Ranking nanobody variants against a Pseudomonas NIPSNAP protein

The target is a NIPSNAP family protein from Pseudomonas: MITCHLKYQIDPYQIPAFENYSRLWIRIVNRMGGTHHGYFLPAEGANNVAYCLFSFPSLADYERYREESKTDPECVSTFALAADKRFIVSTERSFMRPVLD

The starting nanobody, numbered sequentially rather than by an antibody scheme, is: QVQLVETGGGLVQPGGSLRLSCTASGFAFNNAIMRWVRQAPGKGLEWLSGILPRSGETTYADSVKGRFTISRDNAKNTLYLQMNSLQPDDTAVYFCAADPLFVTSVSVEDFFKDYWGQGTQVTVSS

The predicted pose of the binder on its target:
């Protein structure tokens, strides 16, 4: 199992749009063979940083998900929403070994 | 100005071997997942193998497991695919692809962006 960690810098004036985006991706990843662990939005402290974590059984499964997402209609429309609204300023992606027990 | 250039393709007889190389420039190779993908005539893209940048952990599609070996040389910014026991259904264009992991990007488009080479033809025929 491998876990993808995403750190987002977001537009603090568009947090509701980012929250909607987050709910879409939680459902999408779970539908496409992953396990989403949730998004974590600003509460106290910095108002422009968010995180998410999701896992796949292997790197191969993640890469297939990544490739399939390029043509999946829900993925495409969700990516277009982010590109249109510009609520994400930047993203950092890391892969981690999960310890869940 | 990102470039991925595949070399080492060609014509080989069934049972033969080839070693593909992919030379990379214009991005932080040592912080990218590297992978090989092929496209057979009239077919879609088939993911073959991937390799992590730090651990060097590798994964393979079942179709090539045991016959193909992915490797990388971070000092030379070069990805390799050793292909053994080649059969006619391995005939395809072979692409090198990169997914940067530690990307500090200014737009969402940069997060979705991966980089691809032009491909190299491998033909397995007697």

All structures and effects on binding described here are computed, not measured.

What happens when the nanobody has alanine in place of Asp99 and glutamine in place of Glu109? Predicted binding is weaker. Asp99, in the CDR3 loop, forms a salt bridge with the target's Arg66, while Glu109 has no steady contact. The variant cannot be placed reliably on the target, but the missing salt bridge is the likelier cause.

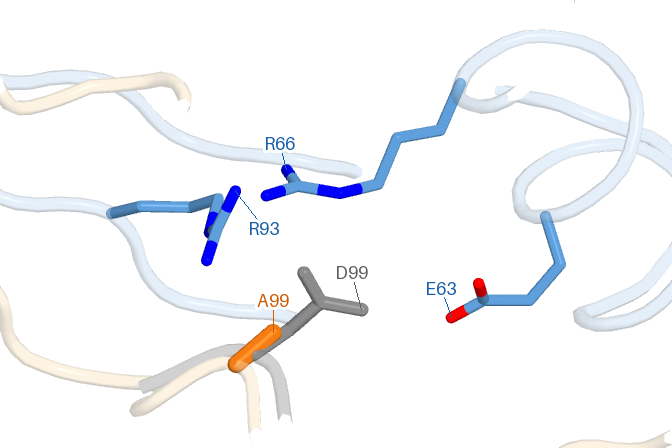
Alanine (orange) in place of Asp99 (gray), with target residues Glu63, Arg66 and Arg93 in blue. The close-ups each come from a single predicted structure, whose polar contacts are dashed; the discussion ignores those that don't recur across predictions.

How does the starting design fare with glutamine in place of Ile33, aspartate in place of Gly56, lysine in place of Thr104 and aspartate in place of Glu109? The modelled interaction gets much weaker, and its geometry becomes uncertain. Of the original residues, only Ile33 in CDR1 has steady contacts, against the target's Leu59 and Phe95. Polar glutamine may suit that hydrophobic patch poorly.

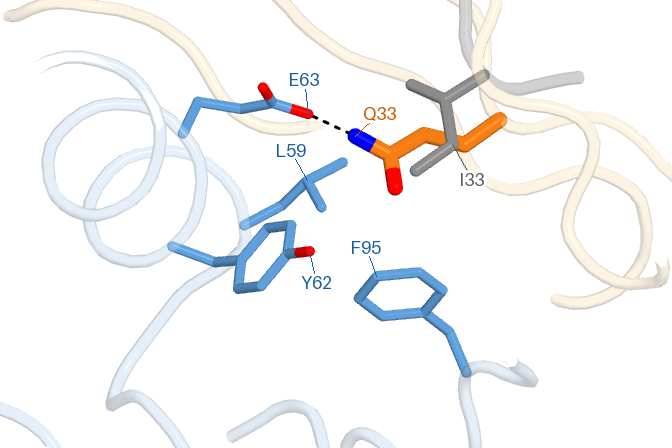
Glutamine in place of Ile33, with target residues Leu59, Tyr62, Glu63 and Phe95.

What about glycine in place of Asp99 and threonine in place of Phe111? Predicted binding is greatly reduced, leaving no dependable model of the complex. Glycine gives up the salt bridge to the target's Arg66 and may loosen CDR3. Phe111 only grazes that arginine, so its contacts say little about what threonine costs.

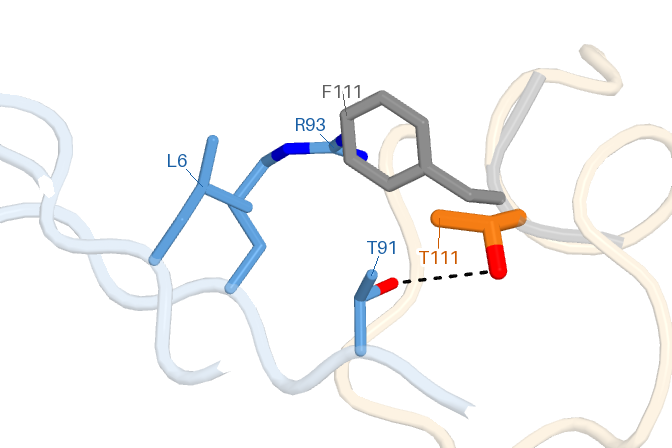
Threonine in place of Phe111, with target residues Leu6, Thr91 and Arg93.

What comes of leucine in place of Ile33, isoleucine in place of Phe102, proline in place of Val108 and tryptophan in place of Phe112? Predicted binding is essentially unchanged, so the starting design stays. Phe112 rests on the target's Phe79, and tryptophan also reaches Trp25, Tyr65 and Arg66. Pro108 meets the target helix at Phe79, Ala80 and Ala83, Ile102 picks up target Glu92, and Leu33 trades target Leu59 for Glu63. The contacts do not explain why this wider coverage brings no gain.

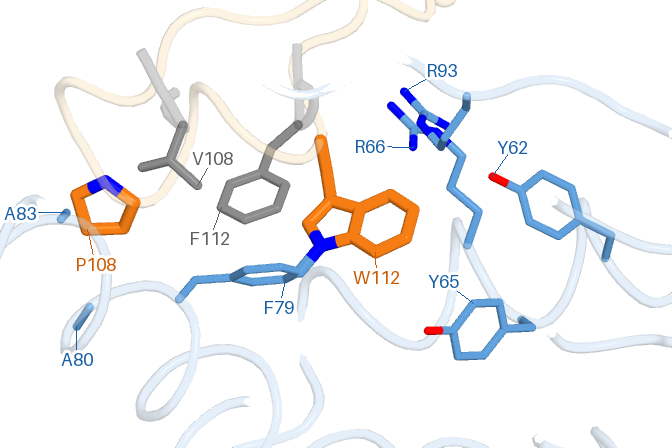
Tryptophan in place of Phe112 and proline in place of Val108, with target residues including Tyr65, Arg66, Phe79 and Ala83.

And histidine in place of Phe102, isoleucine in place of Ser105, leucine in place of Phe111 and tryptophan in place of Phe112? Predicted binding is stronger, and this becomes the best design so far. Where Ser105 only brushes a target strand, Ile105 lies against that strand's Val89 and forms a backbone hydrogen bond with it. Leu111 settles on the target's Phe79, Ala82 and Ala83, Trp112 keeps the Phe79 contact, and His102 skims the strand. The new strand pairing and hydrophobic contact plausibly help, though no single replacement can be credited.

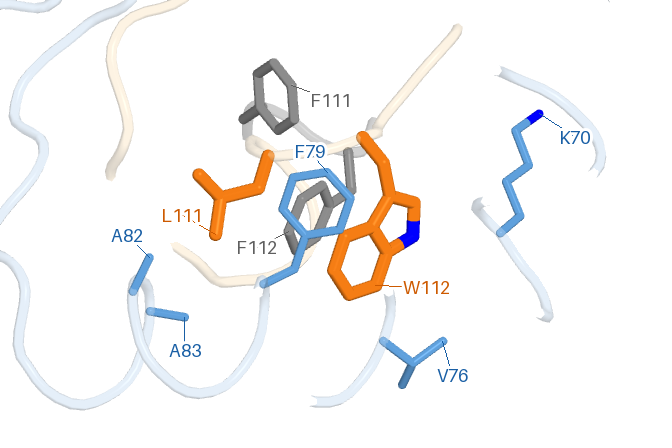
Leucine in place of Phe111 and tryptophan in place of Phe112, with the old binder laid onto the new pose near target Lys70, Val76, Phe79, Ala82 and Ala83.

How does this design respond to tyrosine in place of Leu101 and aspartate in place of Leu111? The pair is computed to be highly unfavorable, and the binder's position becomes unclear. Leu101 pairs its backbone with the target's Arg93 and leans on Arg93 and Phe95, where tyrosine may be too bulky. Aspartate would bring a charge to the nonpolar patch that Leu111 covers, which is probably costly.

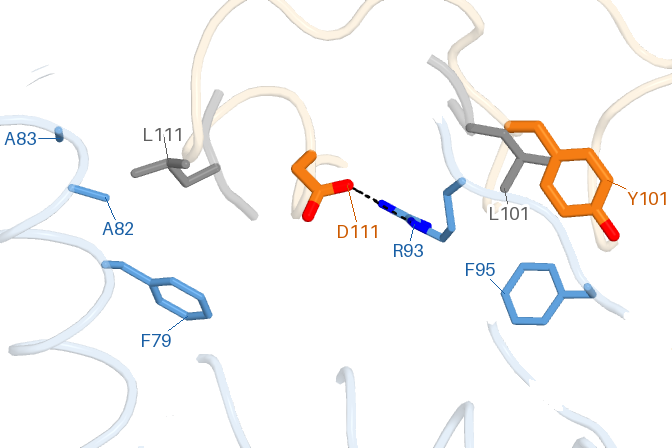
Tyrosine in place of Leu101 and aspartate in place of Leu111, with target residues Phe79, Ala82, Ala83, Arg93 and Phe95.

What do asparagine in place of Val103 and tyrosine in place of Leu111 do? Predicted binding stays about the same, and neither is kept. Asn103 retains valine's backbone pairing with the target's Thr91 and adds a hydrogen bond to Arg93. Tyr111 stays on target Phe79 and gains a backbone hydrogen bond with Arg66, but leaves the two alanines. Elsewhere, the binder's Asp114 loses its salt bridge to target Lys70, so gains and losses may cancel.

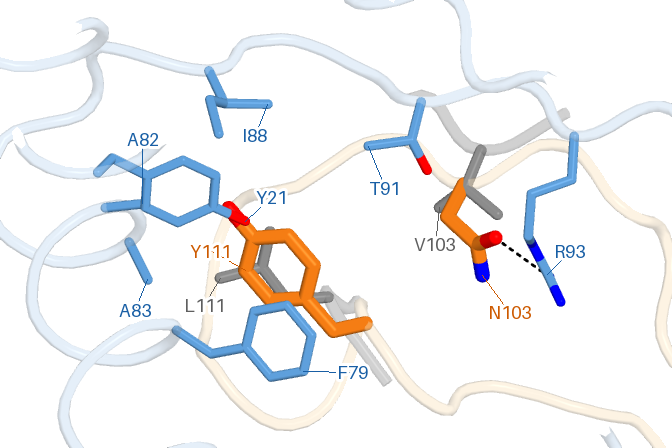
Tyrosine in place of Leu111 and asparagine in place of Val103, with target residues including Phe79, Thr91 and Arg93.

What if the binder has tyrosine in place of Arg35 and leucine in place of Ile105? These replacements are predicted to weaken binding, and the nanobody sits differently. In CDR1, Arg35's salt bridge with target Glu63 gives way to a tyrosine contact with Lys70. Leu105 loses the hold on target Val89 and only grazes Thr91. Isoleucine, branched near the backbone, may suit strand pairing better, but either replacement could have moved the binder.

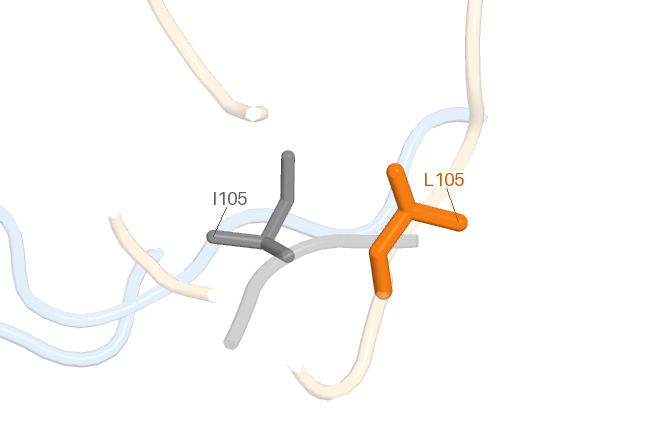
Leucine in place of Ile105, with the old binder laid onto the new pose and no target residue close enough to draw.

How about glutamate in place of Asp99 and phenylalanine in place of Leu111? The modelled interaction gets stronger, and both are carried forward. Glu99 keeps the salt bridges that aspartate now makes with the target's Arg66 and Arg93, and also lies along Arg93. Phe111, marginal in the starting complex, here contacts target Phe79, Ala82 and Ile88 and has a backbone hydrogen bond with Arg66. Its ring may fill this hydrophobic site more fully than leucine does.

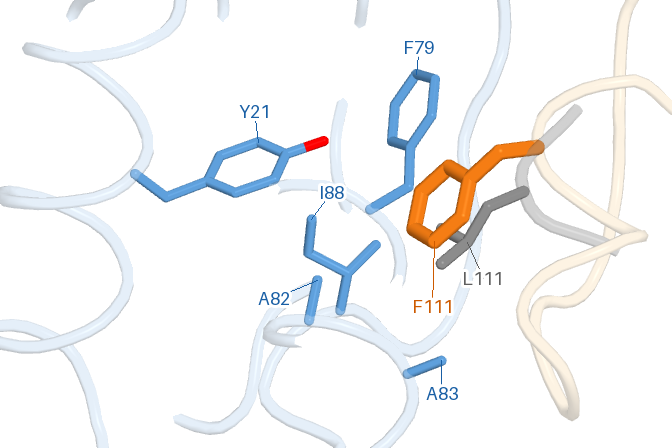
Phenylalanine in place of Leu111, with target residues Tyr21, Phe79, Ala82, Ala83 and Ile88.

What follows from aspartate in place of Glu99 and isoleucine in place of Val108? Predicted binding is improved, making this the best design so far. Asp99 holds both target arginines and no longer sits close to the like charge of target Glu63. Ile108 meets the target's Phe79 and Ala80 just as valine does. Less repulsion or a little more buried surface could account for the gain.

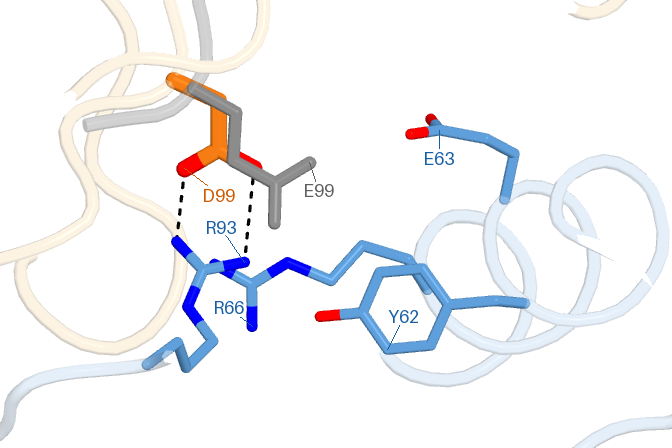
Aspartate in place of Glu99, with target residues Tyr62, Glu63, Arg66 and Arg93.

What is the effect of serine in place of Thr58 and glutamate in place of Asp114? The pair is computed to be favorable and joins the best design so far. Position 58 in CDR2 still only brushes the target's Leu59, and position 114 still forms a salt bridge with Lys70. Longer glutamate might reach the lysine more comfortably, but the contacts show no clear reason.

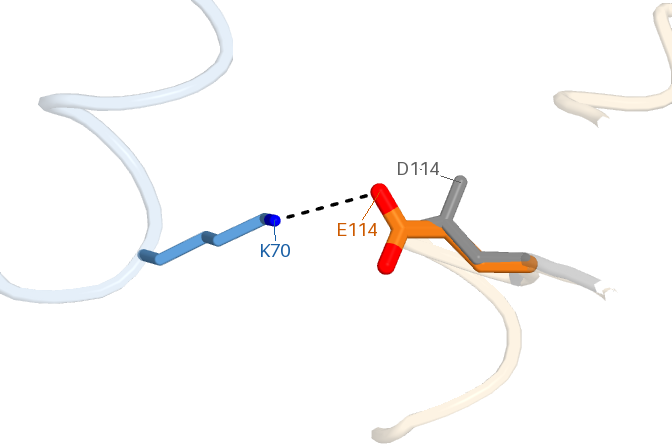
Glutamate in place of Asp114, with the target's Lys70.

How do glycine in place of Asp99 and asparagine in place of Phe111 compare with that design? Predicted binding is far weaker, with no trustworthy placement of the binder. Glycine cannot pair with the charges of the target's Arg66 and Arg93, and small, polar asparagine is probably a poor substitute for a ring among target Phe79, Ala82 and Ile88.

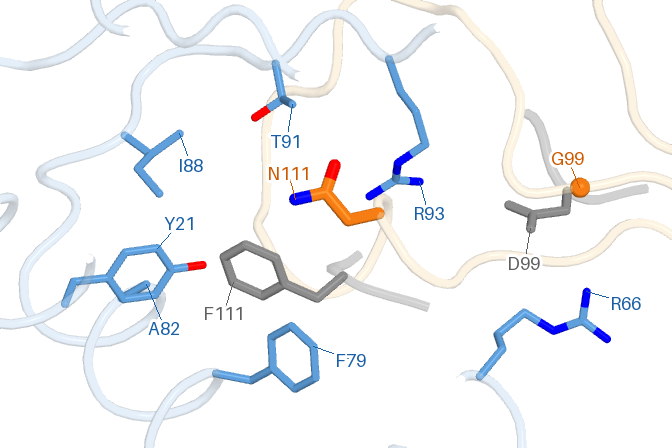
Asparagine in place of Phe111 and glycine in place of Asp99, with target residues including Arg66, Phe79, Ile88 and Arg93.

And threonine in place of Asp99 with glutamate in place of Phe111? This too is predicted to weaken binding greatly. Thr99 makes only glancing contact with the two target arginines. Glu111 still touches target Phe79 and has a backbone hydrogen bond with Arg93, but loses Ala82 and Ile88. An acid at 111 apparently cannot make up for removing both the ring there and the acid at 99.

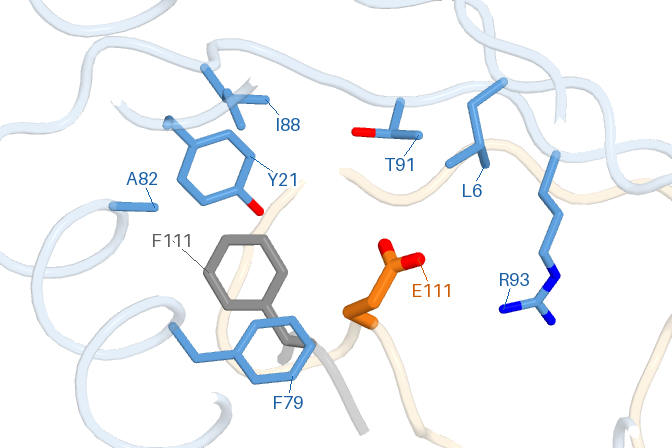
Glutamate in place of Phe111, with target residues including Phe79, Ala82, Ile88 and Arg93.

What happens with threonine in place of Glu57, histidine in place of Phe111, proline in place of Trp112 and glutamine in place of Glu114? Predicted binding is sharply reduced, and the complex cannot be modelled with confidence. Glu57 is peripheral, but Trp112 spans the target's Ser69, Lys70, Val76 and Phe79 and hydrogen bonds to Ser69, a role proline is unlikely to fill. Histidine also makes position 111 more polar, and glutamine removes the charge facing target Lys70, so several losses may add up.

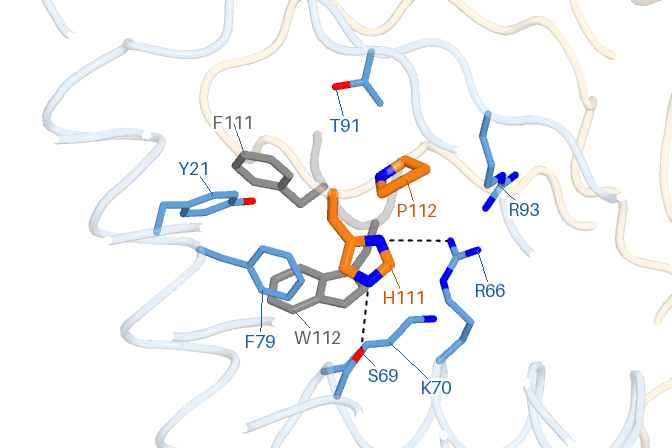
Histidine in place of Phe111 and proline in place of Trp112, with target residues including Arg66, Ser69, Lys70 and Phe79.

What about phenylalanine in place of His102 and glycine in place of Ser107? Predicted binding is about level, and the best design so far stands. Phe102 keeps histidine's contact with the target's Glu92 and adds Ser90, while position 107 remains at the fringe of target Ala83. Either ring seems acceptable at 102.

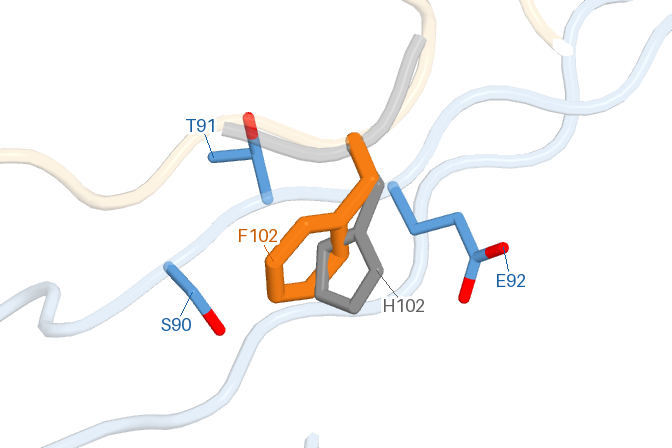
Phenylalanine in place of His102, with target residues Ser90, Thr91 and Glu92.

How does the binder fare with valine in place of His102 and alanine in place of Ile105? The modelled interaction gets much weaker. Val102 still meets the target's Glu92. Ala105 keeps the backbone hydrogen bond to target Val89 but loses isoleucine's packing against Val89 and Thr91, and the binder's Phe111 loses its hydrogen bond with Arg66. This suggests that backbone pairing at 105 needs a substantial side chain to support it.

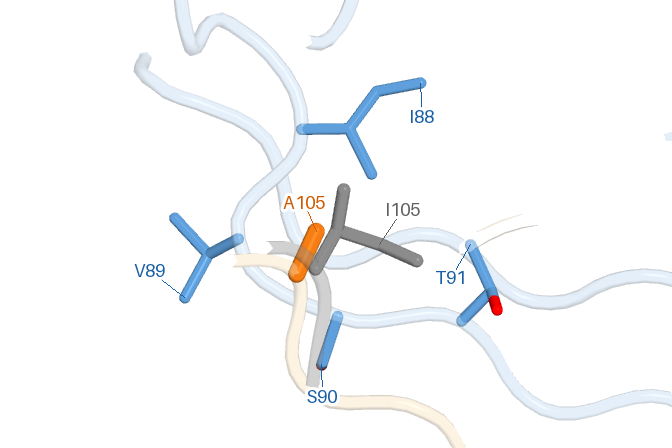
Alanine in place of Ile105, with target residues Ile88, Val89, Ser90 and Thr91.

What results from glycine in place of Thr104, serine in place of Ile105, proline in place of Ile108 and aspartate in place of Glu114? The combination is computed to be very unfavorable, and the binder shifts. Position 104 stays marginal, Ser105 lets go of the target's Val89, and position 108 moves from the target helix to Ile88 and Val89. The binder's Leu101 also loses its backbone pairing with Arg93. Asp114 bridges to target Arg66 and Lys70, though near the like charge of Glu67, and the disrupted strand pairing probably outweighs any benefit.

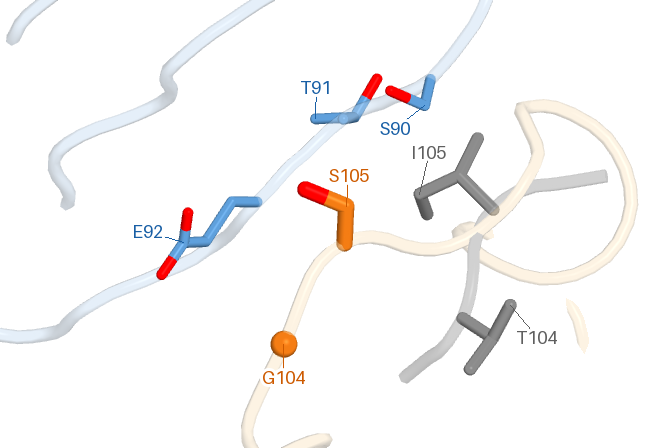
Serine in place of Ile105 and glycine in place of Thr104, with the old binder laid onto the new pose near target Ser90, Thr91 and Glu92.

What if threonine in place of Val103 accompanies serine in place of Ile105? Predicted binding is again far weaker. Thr103 preserves the backbone pairing with the target's Thr91 and adds another hydrogen bond to it, whereas Ser105 loses both the pairing and the packing with Val89. Losing isoleucine is the likelier cause, in line with every other variant that replaces it.

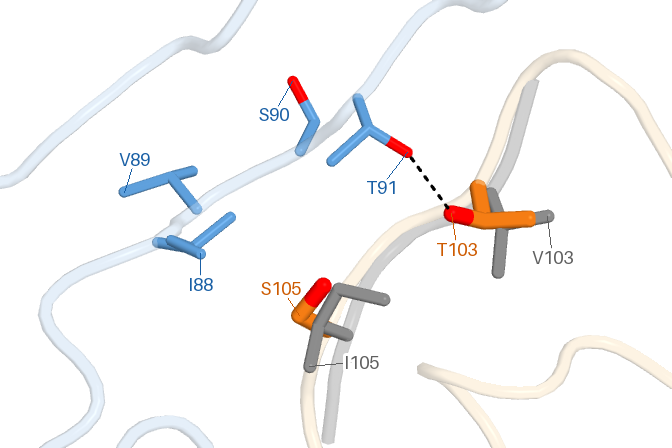
Serine in place of Ile105 and threonine in place of Val103, with target residues Ile88, Val89, Ser90 and Thr91.

What do leucine in place of Arg35, lysine in place of Ser58, leucine in place of Val106 and tyrosine in place of Ser107 do? They are predicted to weaken binding greatly, and no reliable arrangement emerges. Leucine cannot reproduce Arg35's salt bridge with the target's Glu63. The other original residues only skim target Leu59, Arg86 and Ala83, so that bridge is the clearest suspect, although larger side chains could also crowd the interface.

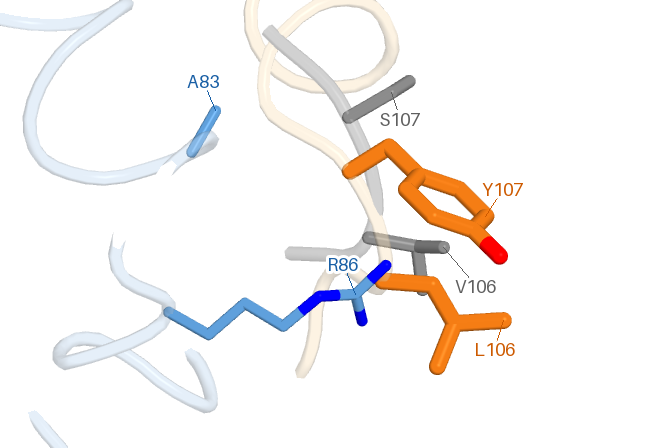
Leucine in place of Val106 and tyrosine in place of Ser107, with the variant laid onto the earlier design's pose near target Ala83 and Arg86.

The best design overall differs from the start by Ser58, His102, Ile105, Ile108, Trp112 and Glu114. Its predicted binding is far stronger, and its interface is modelled with confidence. Its sequence is: QVQLVETGGGLVQPGGSLRLSCTASGFAFNNAIMRWVRQAPGKGLEWLSGILPRSGESTYADSVKGRFTISRDNAKNTLYLQMNSLQPDDTAVYFCAADPLHVTIVSIEDFWKEYWGQGTQVTVSS

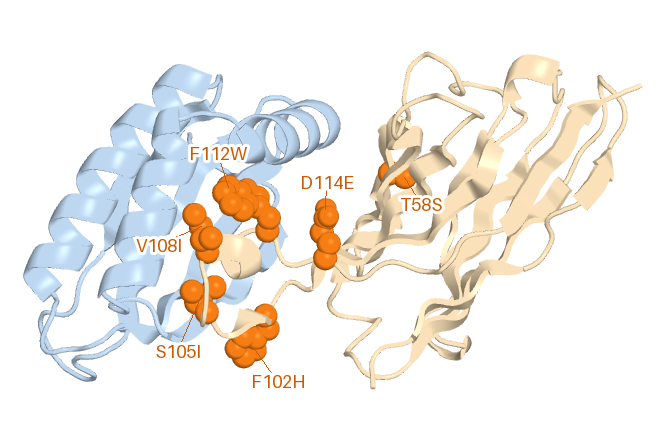
The whole final complex, with the target in pale blue, the binder in pale orange and the side chains that differ from the start as orange spheres.

Against this target, the predictions favor a CDR3 that pairs with a strand while covering the neighboring helical surface. The backbones of the binder's Leu101, Val103 and Ile105 bond to target Arg93, Thr91 and Val89, with branched, hydrophobic isoleucine preferred at 105. Ile108, Phe111 and Trp112 gather large nonpolar side chains around the target's Phe79, while the binder's Ile33 and Leu52 cover target Phe95.

The favored designs also match the target's charges, with arginine at binder position 35 for Glu63, an acid at 99 for Arg66 and Arg93, and an acid at 114 for Lys70. Binder positions 102 and 103 appear more tolerant. Because the replacements come in groups, each preference is an inference, but the predictions argue against removing those charges, shrinking Ile105, or putting a small polar or acidic side chain at 111.